# An antibody Fv against a DUF2922 protein from Schwartzia succinivorans

The starting design was an antibody Fv modelled against the helical face and neighbouring strands of a DUF2922 domain-containing protein from Schwartzia succinivorans. All structures here were computed, so every binding effect is a prediction rather than a measurement.

Target: MTDTLKMTFNLEDGKTTSISLASPKESITAEEVKPVMENIITKEAILVKGQKAVSIKDAVVRTVEEHKLF

Starting design: VH: EVQLVESGGGLVKPGGSLKLSCAASGFSFRLALISWVRQSPEKRLEWVAEVLEFVNIKYYPDTLTGRFTISRDNAKNTLYLEMTSLRSEDTAMYYCASEYLGIEYWGQGTLVTVSA VL: DIVMTQSPSSLAVSVGEKVTMSCRSSQSLNGSKNLRAKLAWFQQKPGQSPKMLIYWVKSRASGVPDRFTGSGSGTDFTLTISSVQAEDLAVYYCKQDKRLITFGGGTKLEIK

Binder residues are marked HC (heavy chain) or LC (light chain), and unmarked residues belong to the target. Numbering is sequential along each chain.

The Fv straddled the helix running from E31 to K43. HC E50 and LC D97 formed salt bridges with K43, while HC E99 and LC K38 hydrogen-bonded to N39. On one flank, HC L31, HC F54 and HC V55 covered I28, V36 and I19, respectively. On the other, CDR-L1 reached I41 and V54.

## The helix and its flanks

The first variant, HC Y59E + LC S32W + LC K38Y, was predicted to be deleterious. HC E59 lost the tyrosine's contact with K43, and LC Y38 stayed against T42 but gave up the hydrogen bond to N39. LC W32 still met V54, as the serine had. Weaker engagement of the helix was the likely cost.

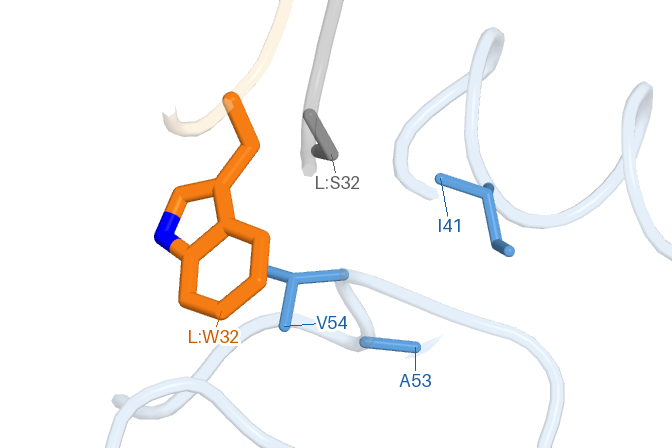
LC S32W near I41, A53 and V54, with the old side chain gray, the new one orange and target residues blue. The close-ups each come from a single predicted structure, whose polar contacts are dashed; the text counts only contacts that most of the models share.

HC R30S + HC E99L + LC L35G came out far behind the start in the prediction. No reliable pose emerged. The original side chains had bonded to the backbone of A22 and S23, bonded to N39, and covered E38 and I41, respectively. Removing these widely spaced supports together may have been too much.

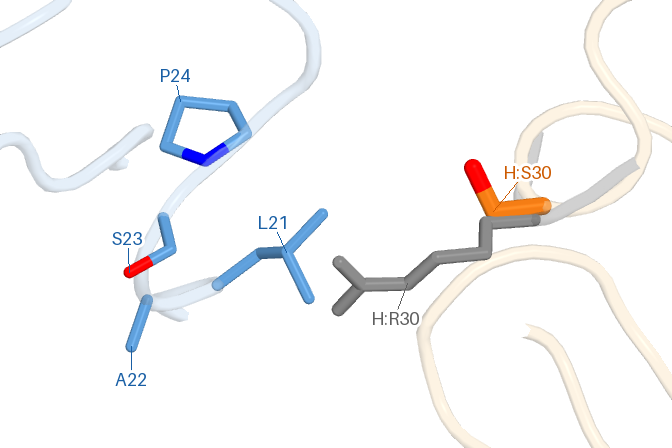
HC R30S beside L21, A22, S23 and P24.

For HC R30Y + HC V55A + HC L101I, the predicted effect was neutral. HC Y30 traded the arginine's hydrogen bonds for one to the K25 backbone and lay against L21. HC A55 no longer reached I19, while HC I101 touched E31 as well as E32. Gains and losses apparently balanced, and the start remained the running best.

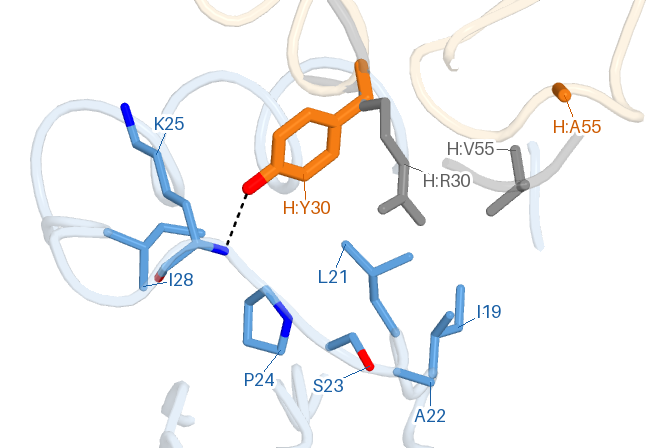
HC R30Y and HC V55A near I19, L21, K25 and I28.

HC L31I + HC L52V + HC Y100D was expected to reduce affinity. HC V52 settled against K43 and A45, where the leucine had only grazed A45. However, HC I31 lost I28 and E32, and HC D100 lost the tyrosine's hydrogen bond to E32. Those losses probably outweighed the gain.

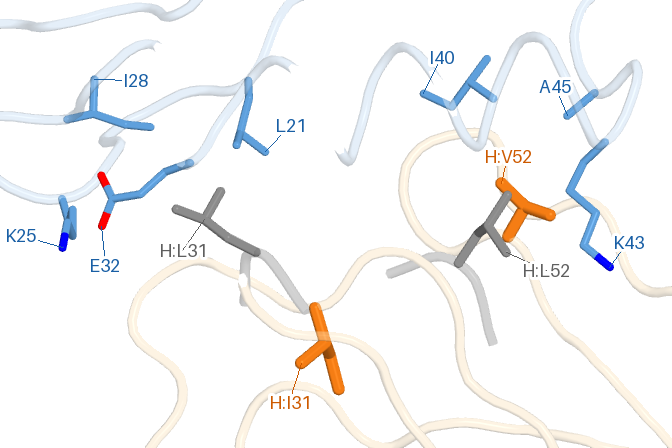
HC L52V and HC L31I with I28, E32, K43 and A45.

## CDR-L3 and the surroundings of E32

LC K98N came out ahead in the prediction and became the running best. The lysine had only brushed T42 and K43, and the asparagine only brushed T42, while HC L33 gained contact with K43. These small changes hardly explained the result. Removing a positive charge beside K43 plausibly eased repulsion.

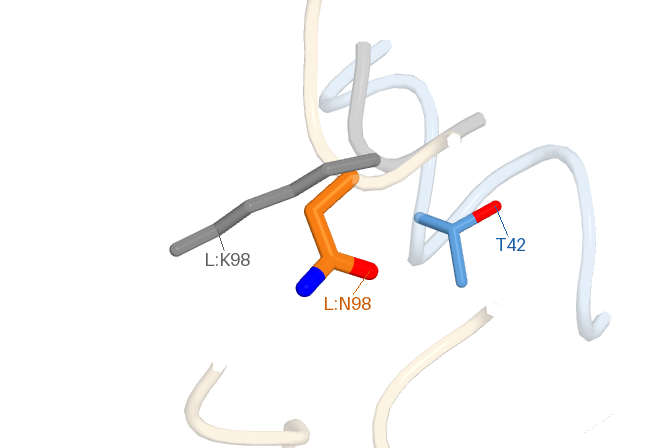
LC K98N next to T42.

HC Y100D, tried alone on this background, was predicted to be deleterious. The tyrosine now made only glancing contact with E32, and the aspartate made no lasting contact with the target. The pose shifted, separating HC L31 from E32 and HC L52 from N39. An acidic side chain may have been poorly suited to the neighbourhood of E31 and E32.

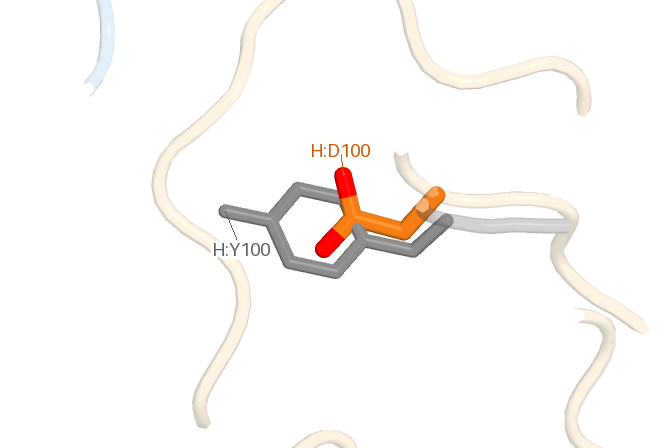
HC Y100D, with the old binder overlaid on the new pose and no target residue close enough to draw.

## CDR-H2 between K43 and the strands

The predicted effect of HC E50L + HC Y59E + LC N34S was negative. HC L50 still touched K43 but could not form a salt bridge. HC E59 supplied one, at the price of the tyrosine's packing and its hydrogen bond to the K43 backbone. LC S34 lost only a marginal contact with S55. Relocating the acid seemed a poor substitute for the original arrangement.

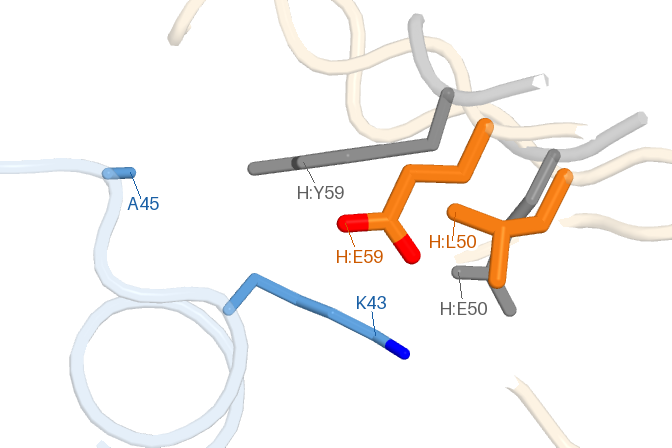
HC Y59E and HC E50L around K43 and A45.

HC F54A + HC I57L + LC D97P also fell behind the running best in the prediction. The phenylalanine had spanned L5, M7, L21, P24 and V36, whereas the alanine only skimmed L21 and V36. HC L57 kept the contact with A45. LC P97 exchanged a salt bridge with K43 for a hydrogen bond through its backbone. This variant alone could not show which loss mattered.

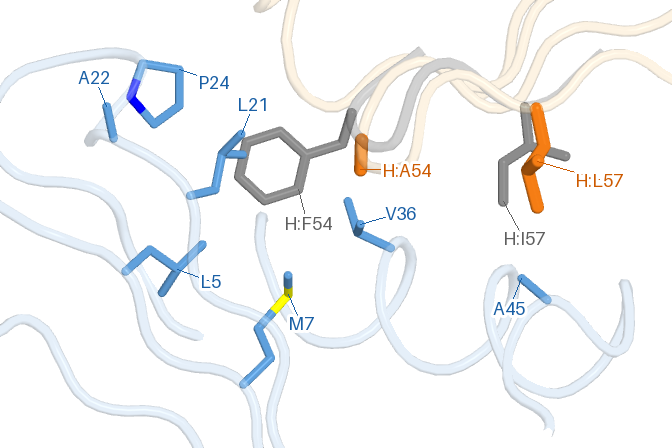
HC F54A and HC I57L with L5, M7, L21, V36 and A45.

HC L33W + HC L52K + HC L101M was expected to reduce affinity sharply. HC W33 added I40 to its contacts with N39 and K43, and HC M101 added E31 to E32, but the pose moved. HC K52 abandoned the leucine's packing against N39 and I40 and brought a positive charge close to K43. Repulsion was a likely culprit, though the bulky tryptophan could have contributed.

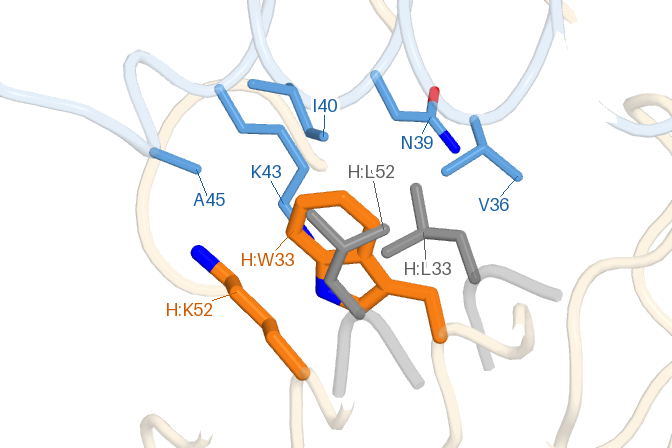
HC L33W and HC L52K near N39, I40, K43 and A45.

## Around V36 and N39

HC L31I + HC E99N + LC K38N was predicted to be strongly deleterious. The complex could not be placed with confidence. HC L31 had contacted P24, E32 and V36, while HC E99 and LC K38 had both hydrogen-bonded to N39. Asparagine can hydrogen-bond too, but it is shorter and uncharged and may have failed to reach.

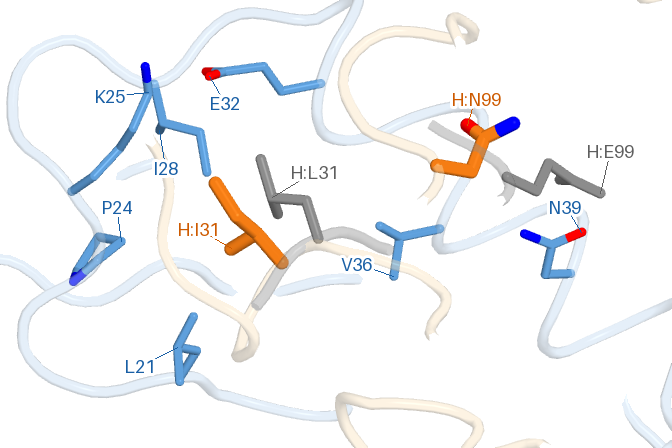
HC L31I and HC E99N with P24, E32, V36 and N39.

HC F54A by itself left predicted affinity essentially unchanged and was not kept. The ring's broad hydrophobic contact again disappeared, but HC V55 picked up I19, HC L52 met K43, and HC Y100 bonded to E32. The ring therefore looked dispensable, suggesting that the earlier setback involved LC D97P or HC I57L.

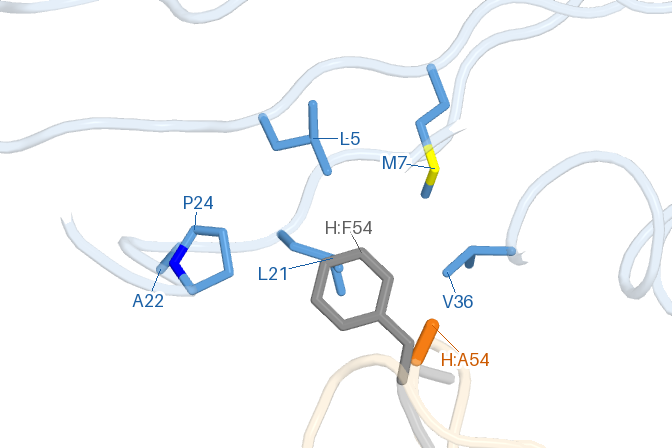
HC F54A facing L5, M7, L21, P24 and V36.

With HC L31E + HC L33F + LC S32T, the predicted effect was strongly negative. Again there was no dependable pose to inspect. HC L31E put an acid where leucine had lain against V36 and the acidic E32, and HC L33F enlarged a side chain fitted against N39 and K43. Either seemed a likelier cause than the conservative edit beside V54.

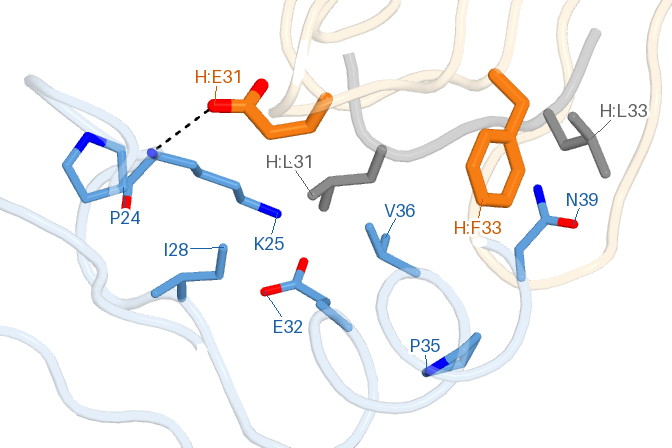
HC L31E and HC L33F near E32, P35, V36 and N39.

## The light-chain loops and the heavy-chain rim

LC S32P was predicted to be neutral and was not carried forward. Proline contacted I41 where serine had met V54, while LC L35 lost its hold on I41. One contact with I41 seemed simply to replace another.

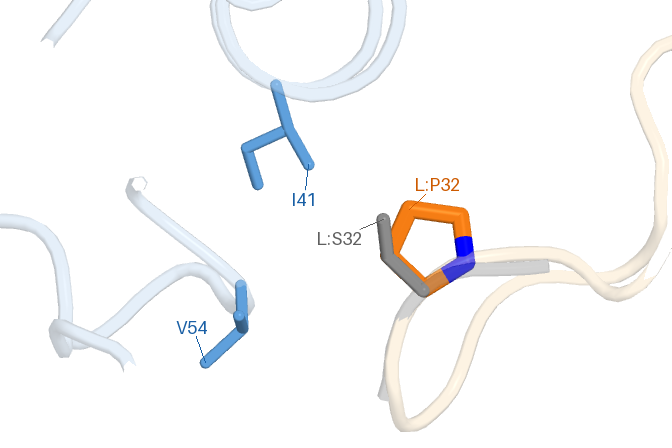
LC S32P beside I41 and V54.

HC F54V + HC L101A + LC K33N was expected to enhance affinity and became the running best. HC V54 gave up L5, M7 and P24 but kept L21 and V36 and reached I40. HC A101 still touched E32, and neighbouring HC Y100 now lay against E32 and hydrogen-bonded to it. LC N33 rested against I41 and V54 in place of the lysine's backbone hydrogen bond to V54. Smaller side chains may have let the helix seat better, though no single edit could be credited.

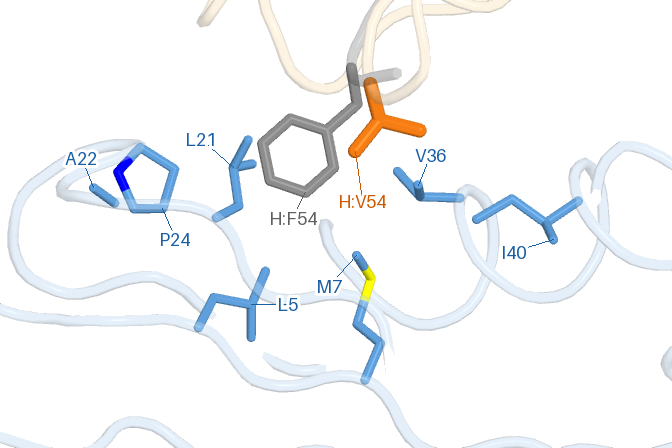
HC F54V with L21, V36, I40 and nearby target residues.

HC R30D + HC G102N + LC R99L was predicted to be beneficial, and all three edits were kept. HC D30 preserved the contact with L21, and HC N102 pressed against P35, which glycine had scarcely reached. LC L99 lost the arginine's salt bridge to E44 but lay along K43 and E44, with its backbone hydrogen-bonded to K43. Added packing and less positive charge near K43 could both have helped.

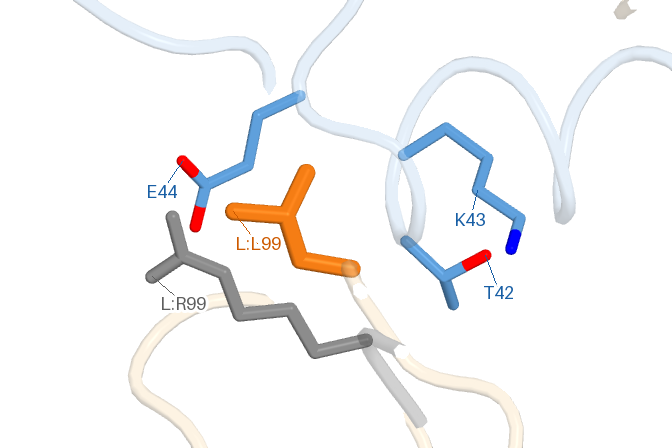
LC R99L alongside T42, K43 and E44.

## The final design

This last variant was the overall best, far ahead of the start in the prediction and with a confidently modelled interface. It carried HC R30D + HC F54V + HC L101A + HC G102N + LC K33N + LC K98N + LC R99L.

Final design: VH: EVQLVESGGGLVKPGGSLKLSCAASGFSFDLALISWVRQSPEKRLEWVAEVLEVVNIKYYPDTLTGRFTISRDNAKNTLYLEMTSLRSEDTAMYYCASEYANIEYWGQGTLVTVSA VL: DIVMTQSPSSLAVSVGEKVTMSCRSSQSLNGSNNLRAKLAWFQQKPGQSPKMLIYWVKSRASGVPDRFTGSGSGTDFTLTISSVQAEDLAVYYCKQDNLLITFGGGTKLEIK

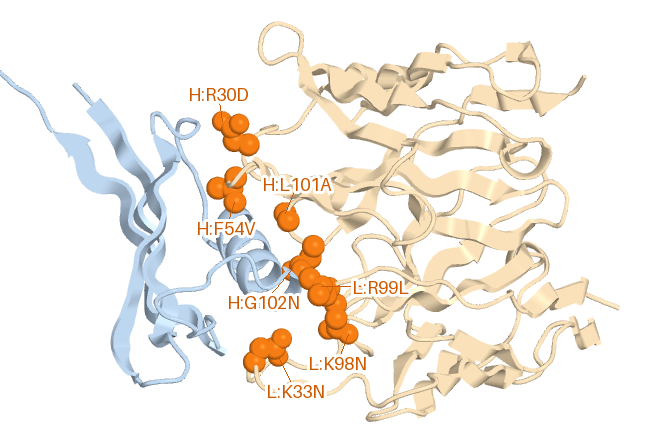
The final complex, with the target pale blue, the binder pale orange and changed side chains as orange spheres.

## What the target wants

The predictions favored an interface centred on K43 and N39, though most evidence came from combined edits. K43 suited acids at HC 50 and LC 97, tyrosine at HC 59, and uncharged residues at LC 98 and LC 99. N39 suited long hydrogen-bonding partners, HC E99 and LC K38.

Around that centre, the models favored medium-sized aliphatic side chains: leucines at HC 31, HC 33 and HC 52 against I28, V36, N39 and I40, and LC L35 against E38 and I41. Valine sufficed at HC 54. Tyrosine at HC 100 served E32, and asparagine at HC 102 reached P35. HC 30, HC 101 and LC 32 appeared more tolerant.

The predictions argued against acids near E32, added positive charge beside K43, bulky aromatics at HC 33, and giving up the hydrogen bonds to N39.